# Engineering a nanobody against YbgC

The target was YbgC, an acyl-CoA thioester hydrolase from *Shigella flexneri*. The site considered here comprised a β-strand near its N-terminus, neighbouring strands and loops, and a few helical residues.

Target sequence: MNTTLFRWPVRVYYEDTDAGGVVYHASYVAFYERARTEMLRHHHFSQQALMAERVAFVVRKMTVEYYAPARLDDMLEIQTEITSMRGTSLVFTQRIVNAENTLLNEAEVLVVCVDPLKMKPRALPKSIVAEFKQ

Starting nanobody (VHH, 120 residues): EVQLVESGGGLVQPGGSLTLSCAASGSTISTYSMAWYRQAPGKKRELVAEIYVIGLTRYMDSVKGRFTISRDNAKNSVYLQMNSLRAEDTAVYYCAALPPIIRSPSDVHWGQGTLVTVSS

Nothing was measured in the laboratory: structures and outcomes alike were computed predictions. Residues are numbered sequentially along each chain, not by an antibody scheme. Each trial mutated the best design so far, called the baseline, and was compared with it. The first baseline was the starting nanobody, which could not be placed on the target with confidence.

## Trial 1: I54Q

With I54Q on the binder, predicted binding rose sharply. The nanobody now adopted a defined position, with Gln54 of its CDR2 loop lying against target Trp8 and Pro9. Glutamine can rest against such rings while offering a polar tip to water, which may have suited a partly exposed site. The mutation entered the baseline.

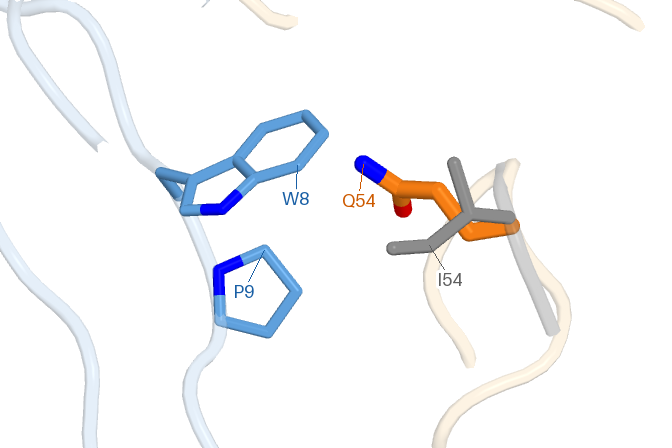
I54Q beside target Trp8 and Pro9, with the old side chain in gray, the new one in orange and target residues in blue. In every panel, a dashed line is a polar contact in that particular model; the description keeps to bonds found in a majority of the models.

## Trial 2: R58T

The CDR2 mutation R58T was predicted to weaken binding greatly and was discarded. Binder Arg58 had formed a salt bridge with target Glu77, hydrogen-bonded to the backbone of Asn98 and leaned on Met75 and Ala99, despite the nearby positive charge of target Arg7. With threonine, no reliable complex emerged, probably because it lacked both the reach and the charge.

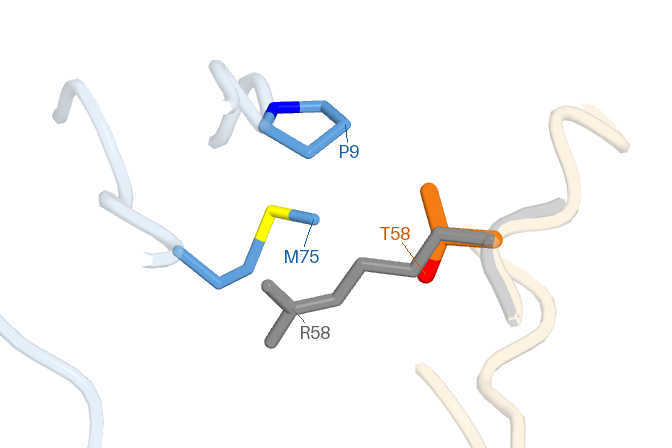
R58T with target Pro9 and Met75, the old binder superimposed on the new pose.

## Trial 3: I101V

The outcome of I101V for predicted engagement of the target was a slight improvement. In CDR3, Ile101 had touched target Thr4, Phe6, His42 and His43, whereas Val101 retained only Phe6. A smaller hydrophobic group may have fitted more comfortably between strand and helix, even with fewer contacts. Val101 was carried forward.

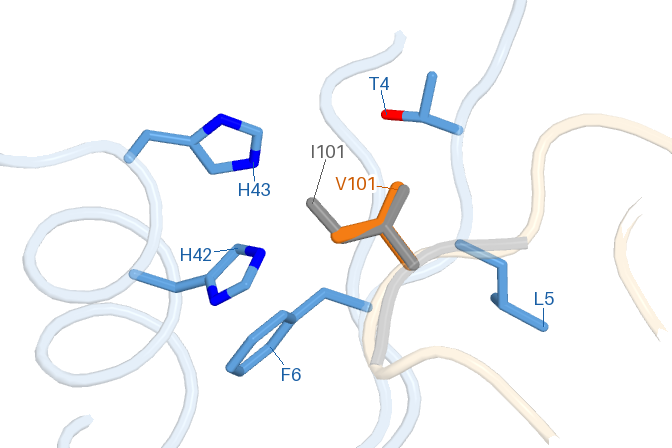
I101V among target Thr4, Leu5, Phe6, His42 and His43.

## Trial 4: T57F and P100Y

With T57F and P100Y on the binder, predicted binding probably fell, and neither was kept. In CDR2, Phe57 only grazed target Arg11 and Met75, as threonine had. In CDR3, Tyr100 preserved proline's backbone hydrogen bond to target Arg7 and its contact with His42, and added Phe6 and Trp8. These contacts did not explain a decline, and neither mutation could be singled out.

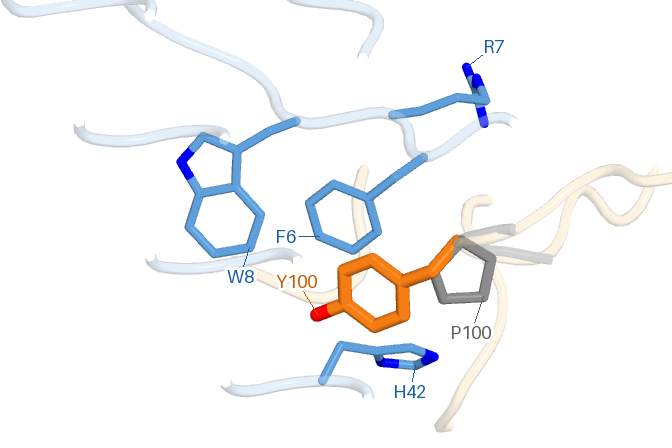
P100Y beside target Phe6, Arg7, Trp8 and His42.

## Trial 5: Y52Q

For the CDR2 mutation Y52Q, the prediction was much weaker binding, so tyrosine stayed. Binder Tyr52 had rested on target Pro9 and hydrogen-bonded to Glu77; with glutamine, the nanobody's placement became uncertain. Glutamine can also form hydrogen bonds, which suggested that tyrosine's reach, or the fit of its aromatic face against proline, mattered.

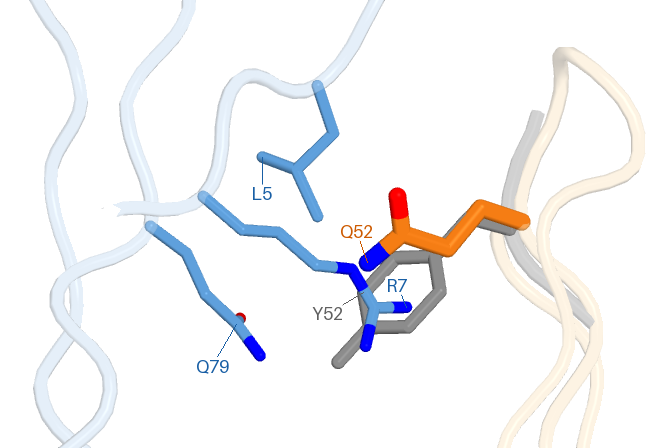
Y52Q with target Leu5, Arg7 and Gln79, the old binder overlaid on the new pose.

## Trial 6: P100L

P100L brought essentially no change in modelled engagement and was not adopted. Like proline, binder Leu100 touched target His42 and made the backbone hydrogen bond to Arg7, although framework Leu47 of the binder lost contact with target Ala99. A bond between backbones needs no particular side chain, which may explain the tolerance.

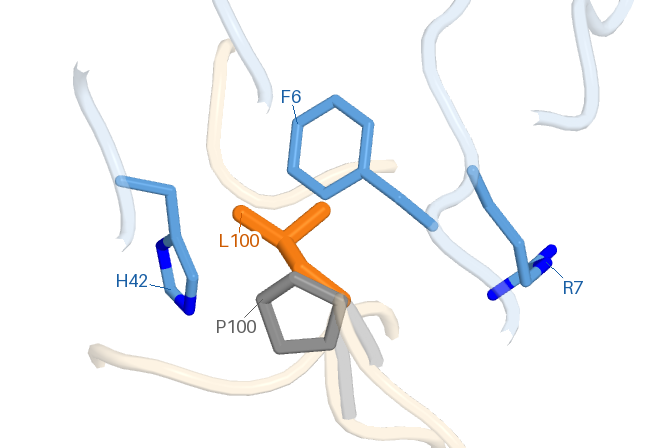
P100L beside target Phe6, Arg7 and His42.

## Trial 7: T31S

With T31S on the binder, predicted binding stayed about level, and the baseline stood. Neither threonine nor serine at this CDR1 position made a persistent contact with the target, so removing a methyl group presumably left the interface undisturbed.

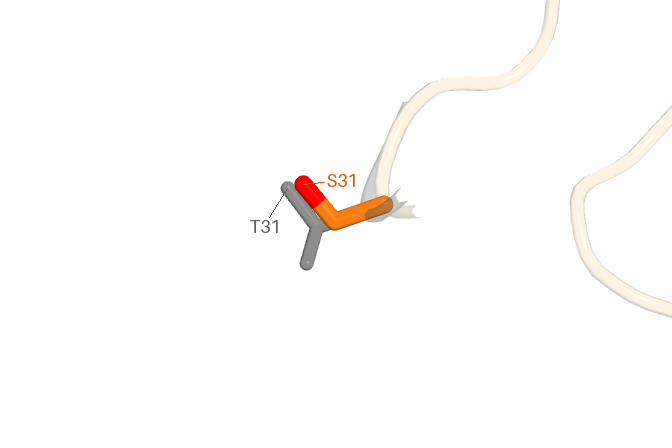
T31S, with no target residue near enough to be drawn.

## Trial 8: Q54M and L56V

The CDR2 mutations Q54M and L56V greatly weakened predicted binding and were dropped. Binder Gln54 had covered target Trp8 and Pro9, while Leu56 had spanned target Pro9 and Met75. The double mutant found no dependable position. Methionine removed a polar amide and valine shortened a hydrophobic side chain, and either change could have disturbed the fit around Pro9.

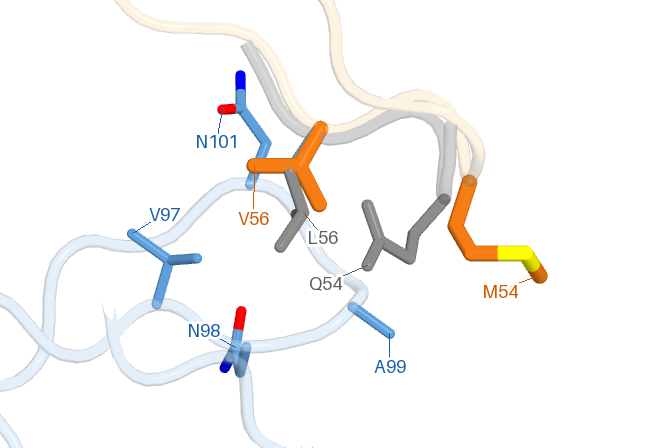
L56V and Q54M with target Val97, Asn98, Ala99 and Asn101, the old binder superimposed on the new pose.

## Trial 9: Q54A

The outcome of Q54A was a large loss of predicted engagement, so glutamine remained. With binder residue 54 cut back to a methyl group, the complex was no longer modelled with confidence. Alanine was probably too short to replace glutamine against target Trp8 and Pro9. The earlier gain from I54Q therefore seemed to involve more than removing isoleucine's bulk.

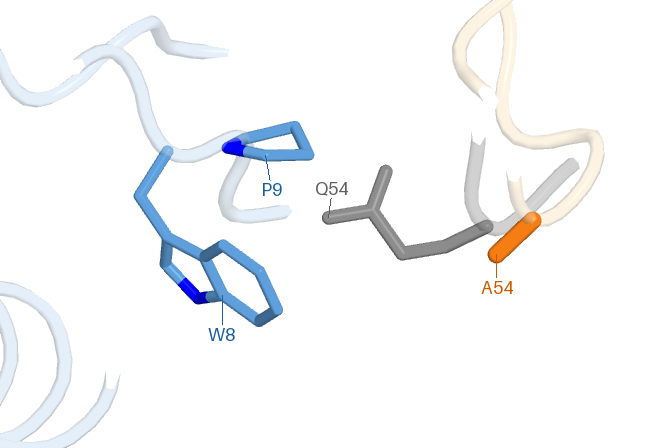
Q54A beside target Trp8 and Pro9.

## Trial 10: Q54D

With Q54D on the binder, computed binding fell steeply, and the mutation was rejected. The defined contact with target Trp8 and Pro9 gave way to an uncertain arrangement. Polarity alone was apparently insufficient: aspartate is shorter than glutamine, and its charge is costly to withdraw from water against nonpolar rings.

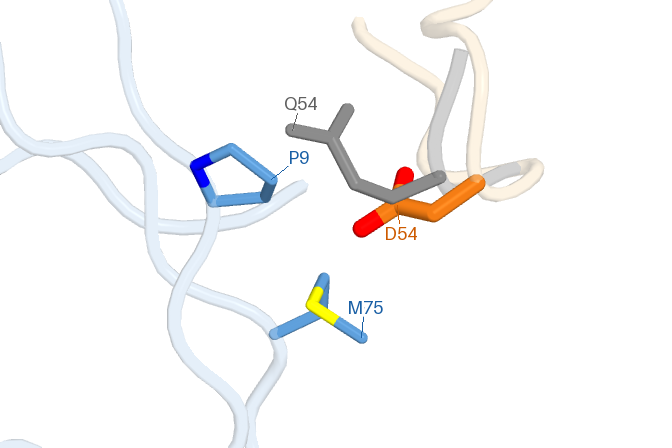
Q54D with target Pro9 and Met75, the old binder overlaid on the new pose.

## Trial 11: V101S

The CDR3 mutation V101S was predicted to weaken binding severely and was not kept. Binder Val101 had lain against target Phe6, but the serine variant could not be positioned reliably. A small hydroxyl-bearing side chain probably offered too little nonpolar surface to this aromatic neighbourhood.

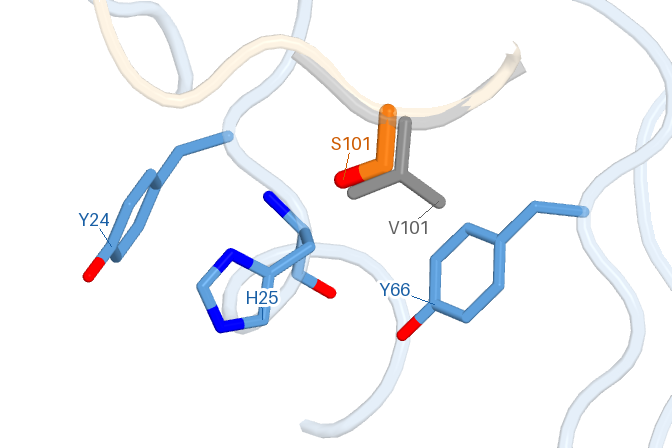
V101S with target Tyr24, His25 and Tyr66, the old binder superimposed on the new pose.

## Trial 12: R58T and L98E

Together, R58T and L98E produced a large loss of modelled engagement, and both were discarded. Binder Arg58 had paired with target Glu77, and Leu98 in CDR3 had rested against target Arg7. Glutamate might in principle attract that arginine, but no convincing complex formed. Because R58T alone had already caused a large loss, the effect of L98E remained unknown.

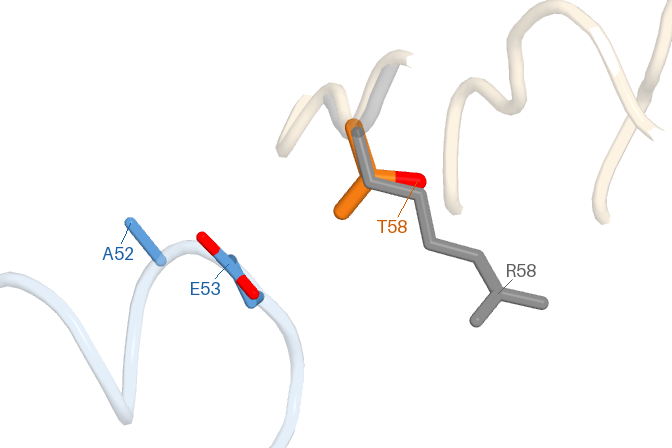
R58T with target Ala52 and Glu53, the old binder overlaid on the new pose.

## Trial 13: Q54I and P100I

With Q54I and P100I on the binder, predicted binding went down, and the baseline was retained. Binder Ile54 still met target Trp8 and Pro9. Binder Ile100 kept proline's contacts with target Arg7 and His42 and added Phe6 and Trp8. New hydrogen bonds also linked the backbone of binder Ile102 to target Thr4, and binder Arg103 to target Asn2. These gains did not explain the decline, although losing Gln54 was a plausible cause.

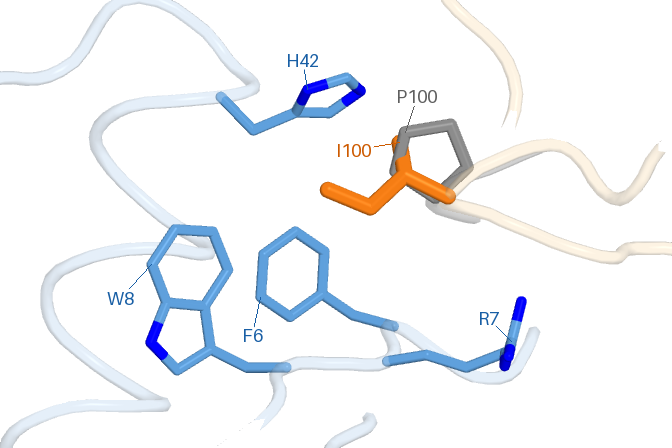
P100I beside target Phe6, Arg7, Trp8 and His42.

## Trial 14: T57M and V108Q

The mutations T57M and V108Q improved predicted binding, and both joined the baseline. Met57 in CDR2 merely brushed target Arg11 and Met75, like the threonine before it, while CDR3 position 108 had no lasting target contact as either valine or glutamine. The contacts offered no explanation, and the credit could not be divided between the mutations.

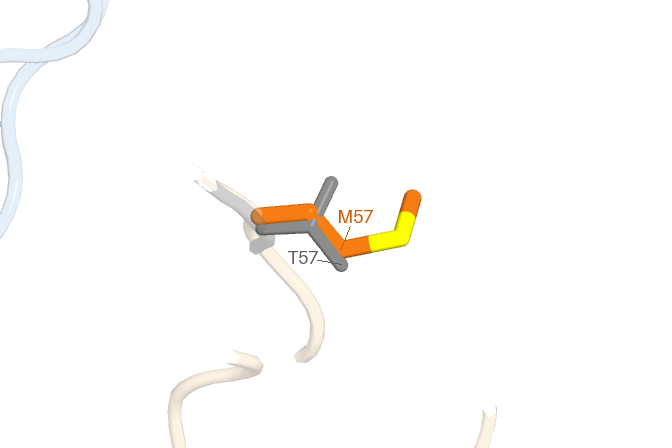
T57M, with no target residue close enough to be shown.

## Trial 15: L56I and R58N

The outcome of L56I and R58N for predicted engagement was a large loss, and neither was retained. Binder Leu56 had contacted target Pro9 and Met75, and binder Arg58 had reached Met75, Glu77, Asn98 and Ala99 on the target. The mutant had no well-defined placement. Asparagine, like threonine, is short and uncharged, so loss of the salt bridge was a likely factor, though altered branching at position 56 may have contributed.

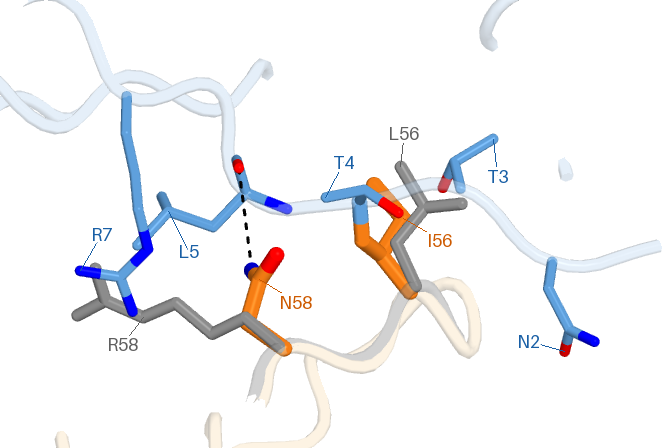
R58N and L56I with target Asn2, Thr3, Thr4, Leu5 and Arg7, the old binder superimposed on the new pose.

## Trial 16: M57I and P100L

With M57I and P100L on the binder, computed binding was about flat, so the baseline stood. Binder Ile57 skimmed target Met75 but no longer Arg11, and binder Leu100 kept the backbone bond to target Arg7 while losing His42. Elsewhere, binder Pro99 gained a backbone hydrogen bond to target Arg7, binder Arg58 lost its bond to target Asn98, and binder Arg103 parted from target Thr4. These changes may have been minor or may have offset one another.

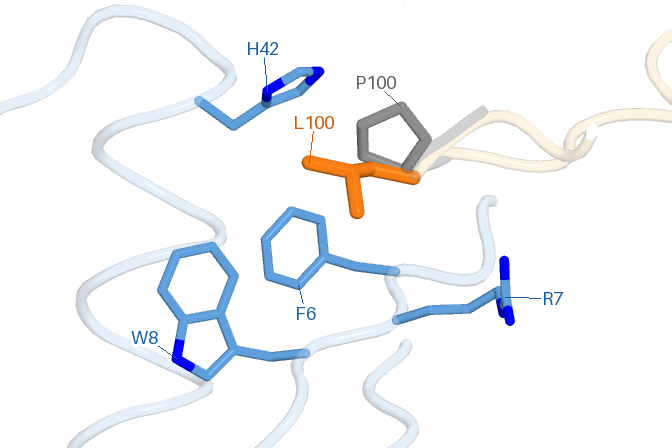
P100L beside target Phe6, Arg7, Trp8 and His42.

## Trial 17: Y52E

For Y52E, the prediction was far weaker binding, and the mutation was set aside. Binder Tyr52 had engaged target Pro9 and Glu77, whereas the glutamate variant gave no trustworthy complex. Repulsion from Glu77 was possible, but neutral glutamine had also fared badly, making loss of the phenolic side chain the simpler explanation.

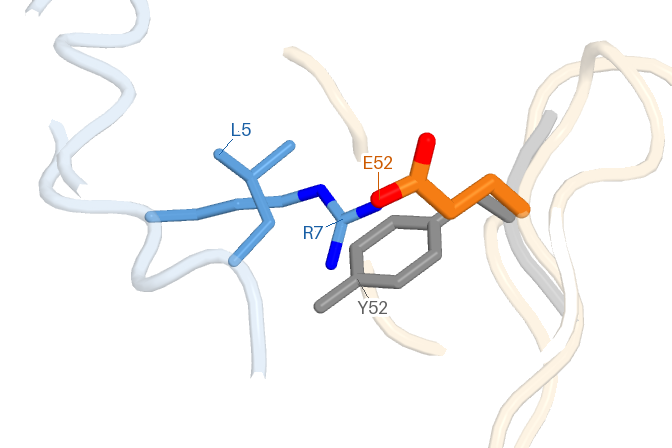
Y52E with target Leu5 and Arg7, the old binder overlaid on the new pose.

## Trial 18: V101F

V101F caused a large loss of modelled engagement, so valine stayed. In this baseline, binder Val101 sat against target His42. Phe101 reached target Thr4, Phe6, Met39, His42 and His43, but binder Arg58 lost its hydrogen bond to the backbone of target Asn98. The bulky ring may have gained its local contacts at the expense of the fit elsewhere.

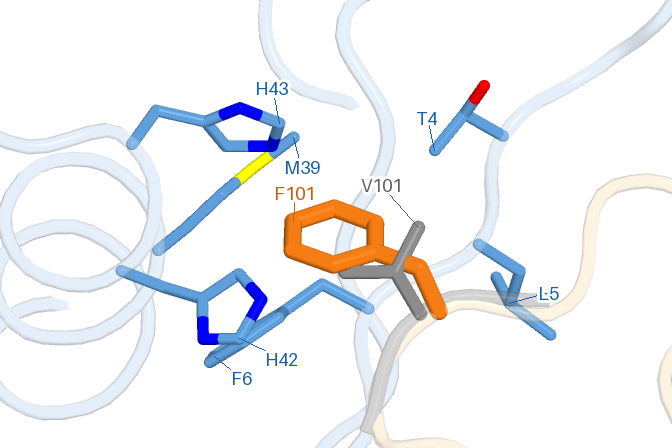
V101F among target Thr4, Leu5, Phe6, Met39, His42 and His43.

## Trial 19: Q54I

With Q54I on the binder, predicted binding dropped sharply, and glutamine was kept. Binder Gln54 had lain against target Trp8 and Pro9, and restoring isoleucine left the nanobody's position unresolved. Isoleucine had reached those residues when paired with P100I in trial 13, so it could occupy the site, but its branched, nonpolar side chain apparently suited it less well.

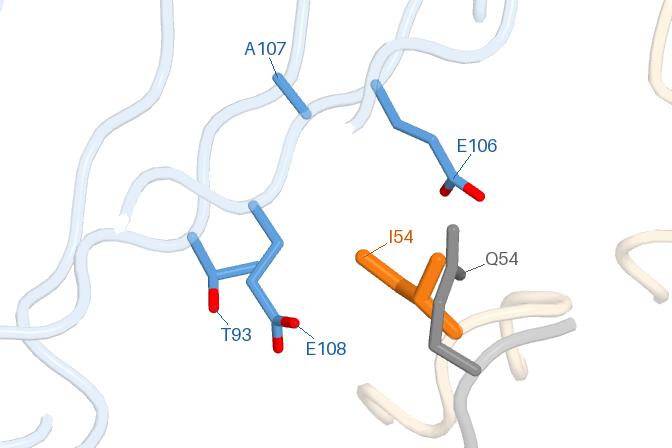
Q54I with target Thr93, Glu106, Ala107 and Glu108, the old binder superimposed on the new pose.

## The resulting design

The best design carried I54Q, T57M, I101V and V108Q. Its predicted binding was far better than that of the starting nanobody, and its interface was modelled with moderate confidence.

Final sequence: EVQLVESGGGLVQPGGSLTLSCAASGSTISTYSMAWYRQAPGKKRELVAEIYVQGLMRYMDSVKGRFTISRDNAKNSVYLQMNSLRAEDTAVYYCAALPPVIRSPSDQHWGQGTLVTVSS

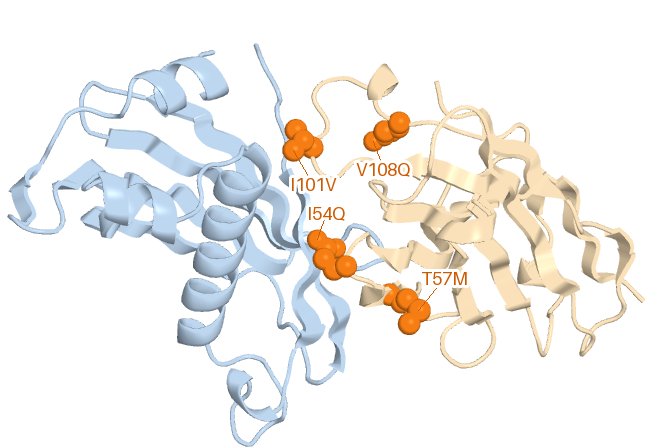
The whole final complex, with the target in pale blue, the binder in pale orange and side chains that differ from the start as orange spheres.

## What YbgC asks of a binder

In CDR2, the predictions favored specific side chains: an aromatic, hydrogen-bonding Tyr52 against target Pro9 and Glu77, a neutral, polar Gln54 over target Trp8 and Pro9, and a long, positive Arg58 paired with target Glu77. Binder Leu56 supplied hydrophobic contact with target Pro9 and Met75 but was never mutated alone. Binder Glu50 formed a salt bridge with target Arg7, and framework Leu47 and Asp61 met target Ala99 and Glu100, respectively, although their importance went untested.

In CDR3, the predictions favored a compact hydrophobic residue at position 101, near target Phe6 and His42, with valine slightly ahead of isoleucine. On either side, binder Pro100 and Ile102 made backbone hydrogen bonds to target Arg7 and Leu5, and position 100 tolerated leucine. Binder Met57 and Gln108 were favored as a pair, despite making little or no contact.

The predictions argued against replacing binder Gln54, exchanging Tyr52 for glutamine or glutamate, putting a short neutral residue at position 58, or making position 101 polar or bulky. Additional contacts alone were a poor guide: the favored design preserved the CDR2 interactions and kept the side chain at position 101 modest in size.